Student: How does a nanobody grip a surface that mixes acidic side chains, costly to strip of water, with greasy ones? The target is a DUF1330 domain-containing protein from Rhodospirillales.

Target: MAAYVIYNLTELVDEKAMGDYVQKFNAMFGKYDGKVLAIAPDFDVLEGDWNAERVVIIEFADMHALKRWHDADEYHPLIKLRQSAARGDMIALTGLG

Starting nanobody: QVQLQESGGGLVQPGGSLRLSCSASGSNFRIFTIGWYRQALGKQRELVANISPRGRTKYIDSVKGRFTISRDNAKNMVYLQMNSLKPEDTAVYFCNAITLGRTPSEGLQDYWGQGTQVTVSS

This is the structural model for those sequences.
């Protein structure tokens, strides 16, 4: 069952630090077999209140693959960098296929 | 590529008002955080105010209550309304546009205008 990360970035606090995070993420991410499906700096709110500046969607083969990336020792410092640069919420969920 | 052009600078007496405009050409203006920076003679460039794609604003303390930043995404314009101007507001004002890239090779995108002079003098 495919697994998905959805990251809802609500406030970009430090654009240069976020740029640094993105470069480091891109340099390490290839070994984790994830696929970035969307980086949505622009999106339409169809219903309700959606308080975000950016939405990111990443697909993994399953939840084990997703957690291998998120829980990786090399990723932990990048989590701290990302959180210093932006406020947001990140969830993981299992798809139907 | 984004190209930025400032306008609206000039000479004004203390207590007066000016409205600066930043016109953007190029794609995807609405995904950029747009900021106004200023640089007084002999000083470092400093942030004055910025506005996120969704309209979240920040101001430095010295301009809060006097300056208002706004954006019109349909016209690709950002404005800085400057009221109650003081001699210490005298500077070249620069428009800045910054956003994160969508791919590994794009990185951080950061563009600057050429600046417009604001002079507050009696």
């Amino acid at each position: 069952m495919a697994a998905y990360v959805i990251y809802n970035l609500t406030e970009l606090v430090d654009e240069k630090a976020m740029g640094d995070y993105v470069q480091k993420f891109n340099a390490m991410f290839g070994k984790y077999d994830g696929k970035v499906l969307a980086i949505a700096p622009d999106f339409d709110v169809l219903e309700g209140d959606w308080n975000a500046e950016r939405v990111v969607i990443i697909e993994f083969a399953d939840m084990h693959a997703l957690k291998r990336w998120h829980d990786a020792d090399e990723y932990h410092p990048l989590i701290k960098l990302r959180q210093s640069a932006a406020r947001g919420d990140m969830i993981a969920l299992t798809g139907l296929g | 590529q984004v190209q930025l052009q400032e306008s609206g600078g000039g000479l004004v007496q203390p207590g007066g008002s000016l409205r600066l405009s930043c016109s953007a050409s190029g794609s995807n203006f609405r995904i950029f955080t747009i900021g106004w920076y200023r640089q007084a003679l002999g000083k470092q460039r400093e942030l004055v105010a910025n506005i996120s794609p969704r309209g979240r604003t920040k101001y430095i303390d010295s301009v809060k209550g006097r300056f208002t930043i706004s954006r019109d995404n349909a016209k690709n314009m950002v404005y800085l309304q400057m009221n109650s101007l003081k001699p210490e507001d005298t500077a070249v004002y620069f428009c800045n546009a910054i956003t994160l890239g969508r791919t590994p090779s794009e990185g951080l995108q950061d563009y600057w205008g050429q600046g417009t002079q604001v002079t507050v003098s009696s």

Tutor: It needs polar partners for the charges and close-fitting hydrophobic groups for the rest. All structures and binding effects here are computed estimates that await experimental confirmation. Numbering runs sequentially along each chain, and substitutions are always in the binder.

Student: What does Arg30Ser with Ile98Leu do?

Tutor: The mutant ranks about the same, so the start remains the working design. Ser30 in CDR1 gives up a salt bridge to target Asp42, which seems dispensable here. In CDR3, Leu98 rests against target Glu15 as isoleucine does.

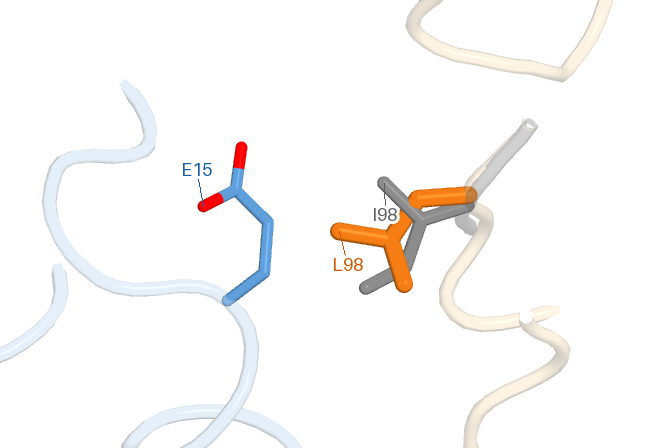
Ile98Leu beside target Glu15, with the old side chain gray, the new one orange and target residues blue. In every panel, a dashed line is a polar contact in that particular model; the discussion ignores those that don't recur across predictions.

Student: And Ser52Ala, Thr103His and Leu108Met?

Tutor: Predicted affinity holds level, and none is kept. Ala52 in CDR2 loses the hydrogen bond to target Glu53. In CDR3, neither residue at 103 makes lasting contact, and Met108 covers target Gly19 much like leucine.

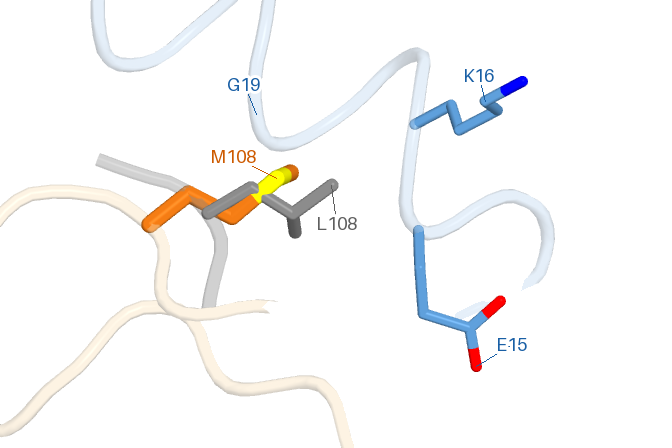
Leu108Met near target Glu15, Lys16 and Gly19.

Student: What about Arg30Tyr?

Tutor: It is predicted to bind more tightly and becomes the working design. The ring lies against target Asp42, replacing the salt bridge. Binder Arg54 gains a hydrogen bond to the target's Pro41 backbone, and binder Leu100 reaches target Leu12, so the benefit may be partly indirect.

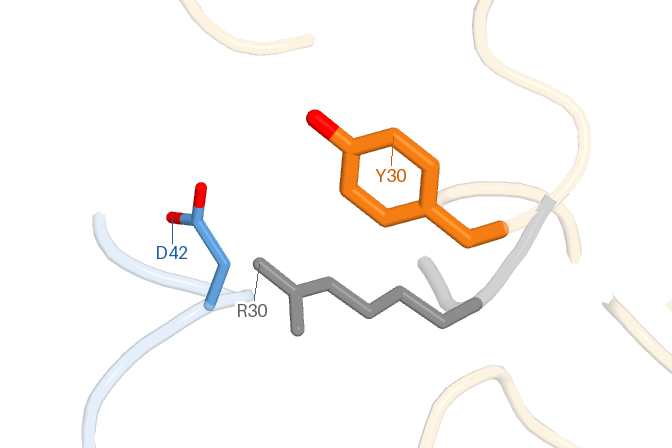
Arg30Tyr beside target Asp42.

Student: Lys58Ser with Arg102Ser?

Tutor: The pair ranks worse and is dropped. In the working design, Lys58 in CDR2 hydrogen-bonds to the target's Leu12 backbone, and Arg102 in CDR3 pairs with target Asp42. Serine is probably too short for either job, though the mutant has no reliable pose to inspect.

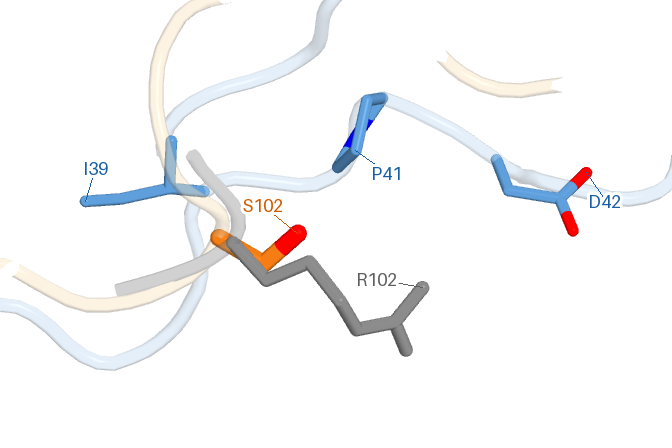
Arg102Ser near target Ile39, Pro41 and Asp42.

Student: How do Thr99Gly, Leu100Trp and Leu108Phe fare in CDR3?

Tutor: Predicted binding is essentially unchanged, so the working design stands. Gly99 gives up only a glancing contact, and Phe108 still covers target Gly19. Trp100 keeps leucine's contacts with target Leu12, Met18 and Arg54, adding Leu9, Val22 and Ile39. Why that extra packing brings no net gain is unclear.

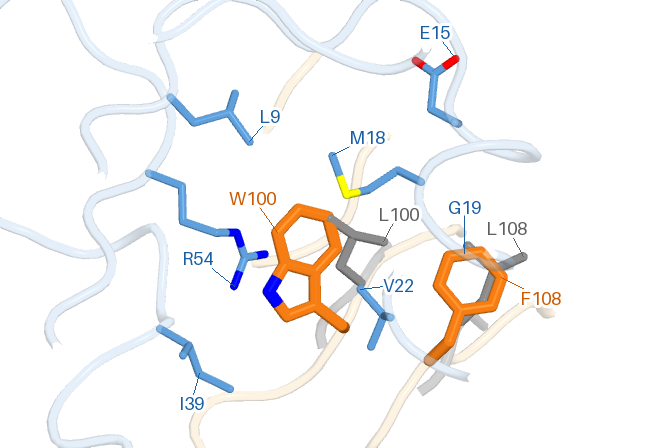
Leu100Trp and Leu108Phe amid target Leu9, Met18, Gly19, Val22 and Ile39.

Student: What happens with Arg54Asn in CDR2?

Tutor: Predicted affinity decreases sharply, and arginine stays. It hydrogen-bonds to the backbone of target Pro41 and Phe43 and lies against Phe43 and Glu53. Shorter, neutral asparagine presumably cannot span these, although its placement is uncertain.

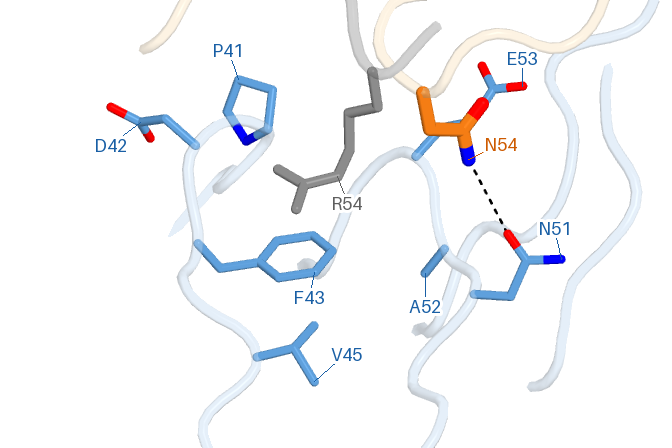
Arg54Asn near target Pro41, Phe43 and Glu53.

Student: And Thr99Leu?

Tutor: That is expected to hurt, and is discarded. Threonine only grazes target Arg54, and no dependable pose emerges with leucine. Since glycine appears tolerated, extra bulk may crowd the loop.

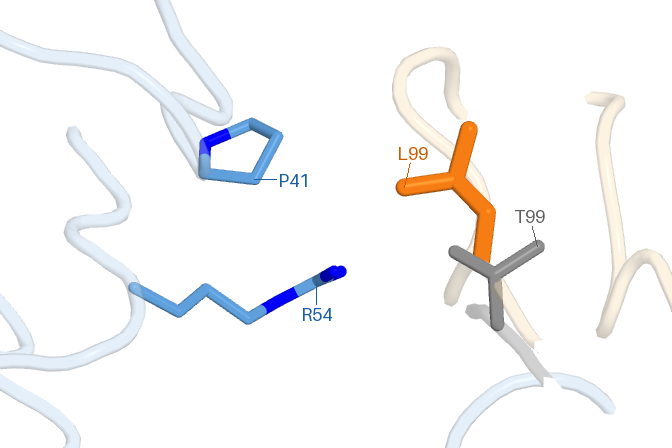
Thr99Leu near target Pro41 and Arg54.

Student: Ser52Asp, Arg56Asn and Thr99Ser together?

Tutor: They rank far worse and are left behind, with no trustworthy pose. Asp52 puts negative charge where serine bonds to target Glu53, while Asn56 removes CDR2's salt bridge to target Glu11. Both look unsuited to an acidic surface, but their effects cannot be separated from that of Ser99.

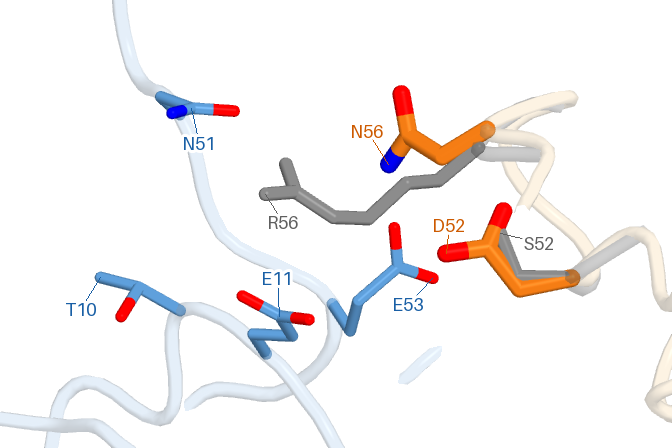
Arg56Asn and Ser52Asp, overlaid on the earlier design's pose, near target Glu11 and Glu53.

Student: What about Arg54Lys with Leu100Met?

Tutor: This mutant is predicted to bind more weakly, so neither carries forward. Lysine keeps the charge but lacks arginine's broad hydrogen-bonding head for the target backbone. Flexible methionine might also fit target Leu12 and Met18 less well. With the pose unresolved, either could be responsible.

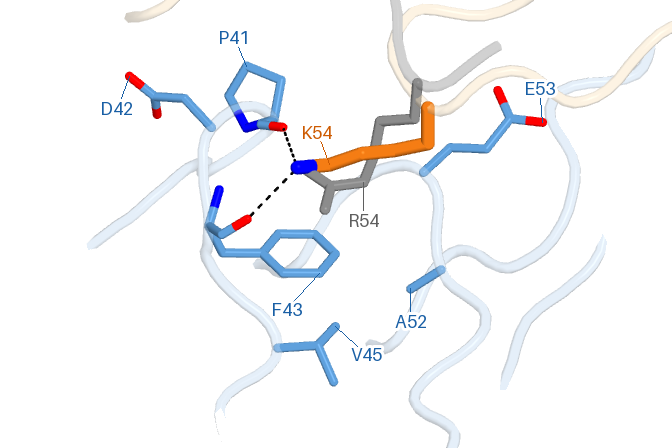
Arg54Lys near target Pro41, Phe43 and Glu53.

Student: Gly101Asn with Arg102Tyr?

Tutor: They are predicted to impair binding severely and are rejected. Binder Gly101 makes a backbone hydrogen bond to target Arg54, which a side chain might disturb, and tyrosine cannot replace the salt bridge to target Asp42. No convincing pose is available to check either idea.

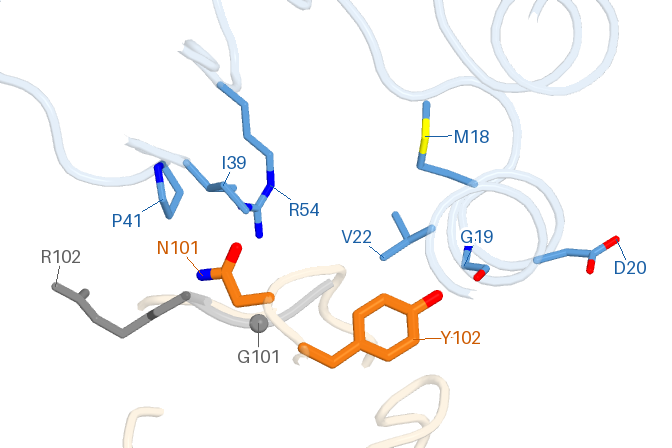
Arg102Tyr and Gly101Asn, overlaid on the earlier design's pose, near target Met18, Val22, Pro41 and Arg54.

Student: And Gly101Ser with Gly107Leu?

Tutor: These rank far worse and are set aside, again without a clear pose. Binder Gly107 has no persistent target contact. CDR3 may need glycine's unusual backbone freedom at one or both positions.

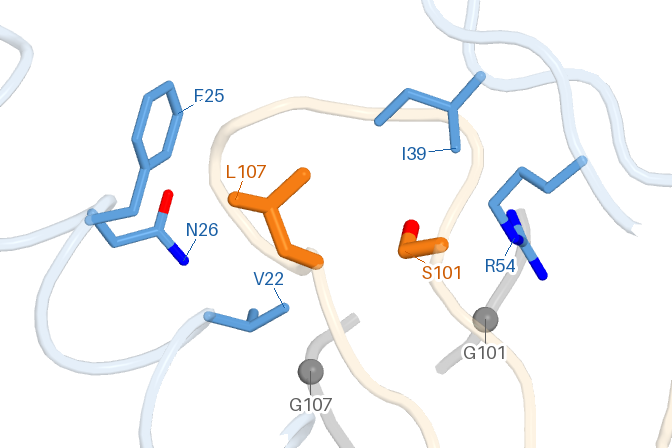
Gly107Leu and Gly101Ser near target Val22, Asn26, Ile39 and Arg54.

Student: What do Ser52Lys, Thr99Gly and Pro104Trp do?

Tutor: Predicted affinity increases, and all three enter the working design. Lys52 trades serine's bond to target Glu53 for a salt bridge with Glu15 and a hydrogen bond to the Leu12 backbone. In CDR3, Pro104 touches target Val36 and Ile39, whereas tryptophan spreads across Met18, Val22, Ile39, Arg54 and Val56. Gly99 makes no stable contact.

The pose shifts too: binder Thr33 bonds to target Glu15, and binder Arg54 leaves target Pro41 and Phe43 for Thr10 and Asn51. Charge pairing and hydrophobic burial plausibly help, but no single substitution can take the credit.

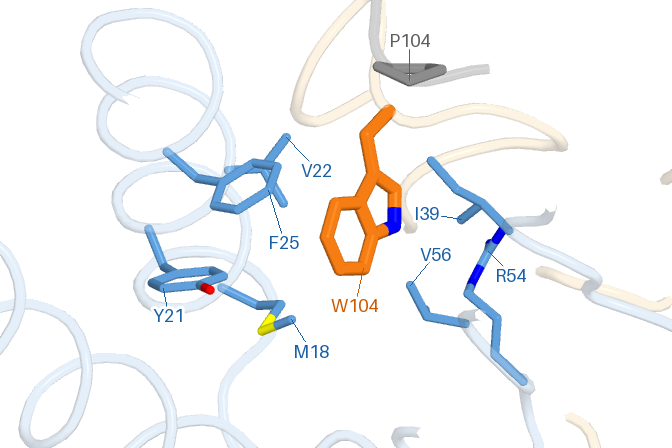
Pro104Trp among target Met18, Val22, Ile39, Arg54 and Val56.

Student: Ile31Leu with Pro53Arg?

Tutor: The pair is predicted to improve binding and is adopted. Leu31 in CDR1 preserves the packing against target Pro41. In CDR2, proline merely rests on target Glu53, while arginine forms a salt bridge with Asp42 and hydrogen bonds to the Pro41 and Glu53 backbones.

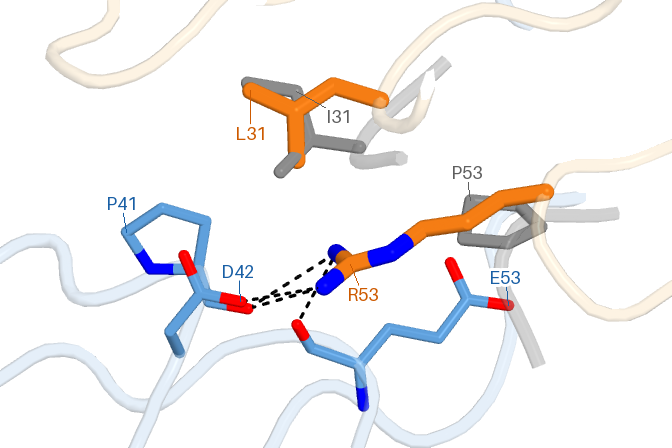
Pro53Arg and Ile31Leu near target Pro41, Asp42 and Glu53.

Student: What about Arg53Leu?

Tutor: It ranks worse, so arginine remains. Leucine can make none of those polar bonds and finds no lasting contact, while some packing on target Glu15, Met18 and Gly19 disappears elsewhere. This lone substitution supports a real contribution from binder Arg53.

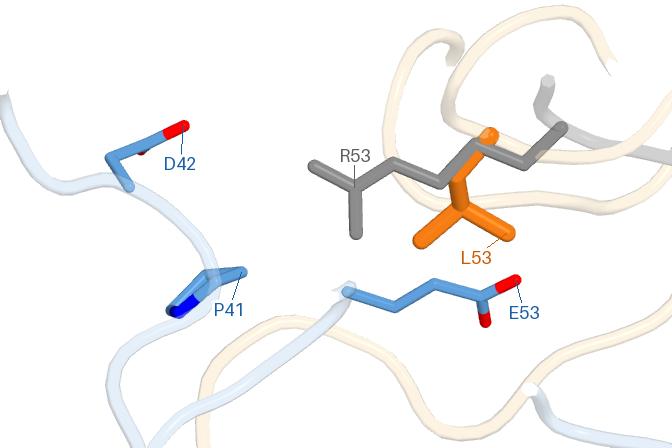
Arg53Leu near target Pro41, Asp42 and Glu53.

Student: Arg56Lys, Arg102Phe and Leu108Trp?

Tutor: They are expected to hurt greatly and are not retained. Lys56 still pairs with target Glu11, and Trp108 swaps contact with target Lys16 for Met18. Phe102 stays against target Pro41 but loses the Asp42 salt bridge and a backbone bond to target Arg54. That loss is a likely cause, though tryptophan's bulk may contribute.

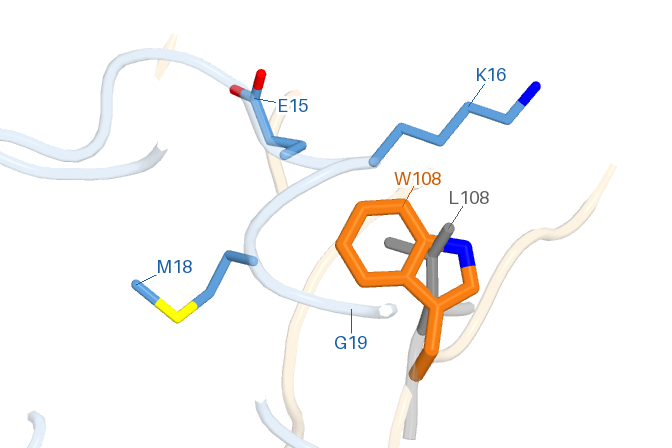
Leu108Trp near target Glu15, Lys16, Met18 and Gly19.

Student: And Tyr30Arg with Arg56Lys?

Tutor: They rank about even, leaving the working design unchanged. Arg30 exchanges tyrosine's packing and hydrogen bond with target Asp42 for a salt bridge. Lys56 keeps its pairing with target Glu11, though near the like charge of target Arg87. Tyrosine's earlier edge may depend on context, and Lys56 seems unlikely to explain the previous mutant's fall.

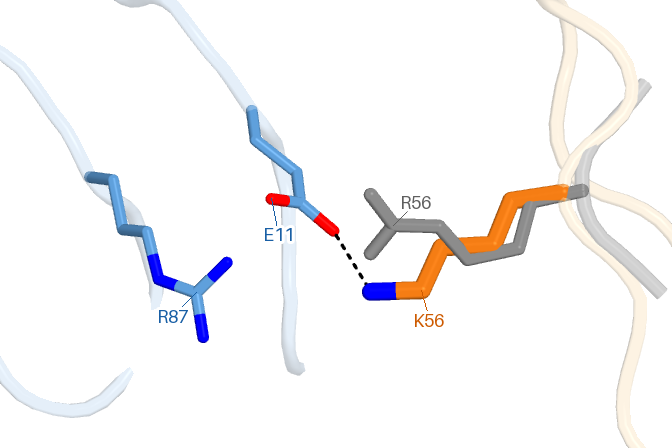
Arg56Lys near target Glu11 and Arg87.

Student: Which design ranks best overall?

Tutor: The one carrying Arg30Tyr, Ile31Leu, Ser52Lys, Pro53Arg, Thr99Gly and Pro104Trp. It ranks far better than the start, with a confidently modelled interface.

Final nanobody: QVQLQESGGGLVQPGGSLRLSCSASGSNFYLFTIGWYRQALGKQRELVANIKRRGRTKYIDSVKGRFTISRDNAKNMVYLQMNSLKPEDTAVYFCNAIGLGRTWSEGLQDYWGQGTQVTVSS

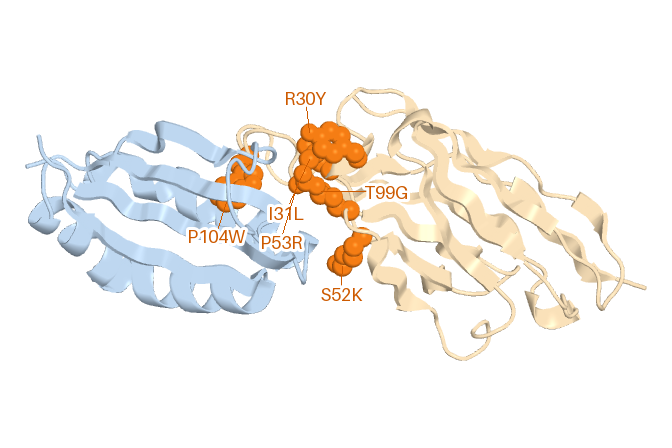
The final complex, with the target pale blue, the binder pale orange and side chains that differ from the start as orange spheres.

Student: So what does this target want?

Tutor: The predictions favor long, positive side chains facing its acidic residues: binder Lys52 at target Glu15, Arg53 and Arg102 at Asp42, and arginine or lysine at 56 for Glu11. Binder Arg54 supplies hydrogen bonds, ending up at target Asn51 and Ala52, and Tyr30 sits well against Asp42. The hydrophobic patch around target Met18, Val22 and Ile39 suits binder Trp104 with Leu100 alongside.

They argue against shortening binder Arg54, or placing leucine at 53 or 99. More tentatively, since these changes come only in combinations, avoid an acid at 52 and the loss of Arg102 or the glycines at 101 and 107.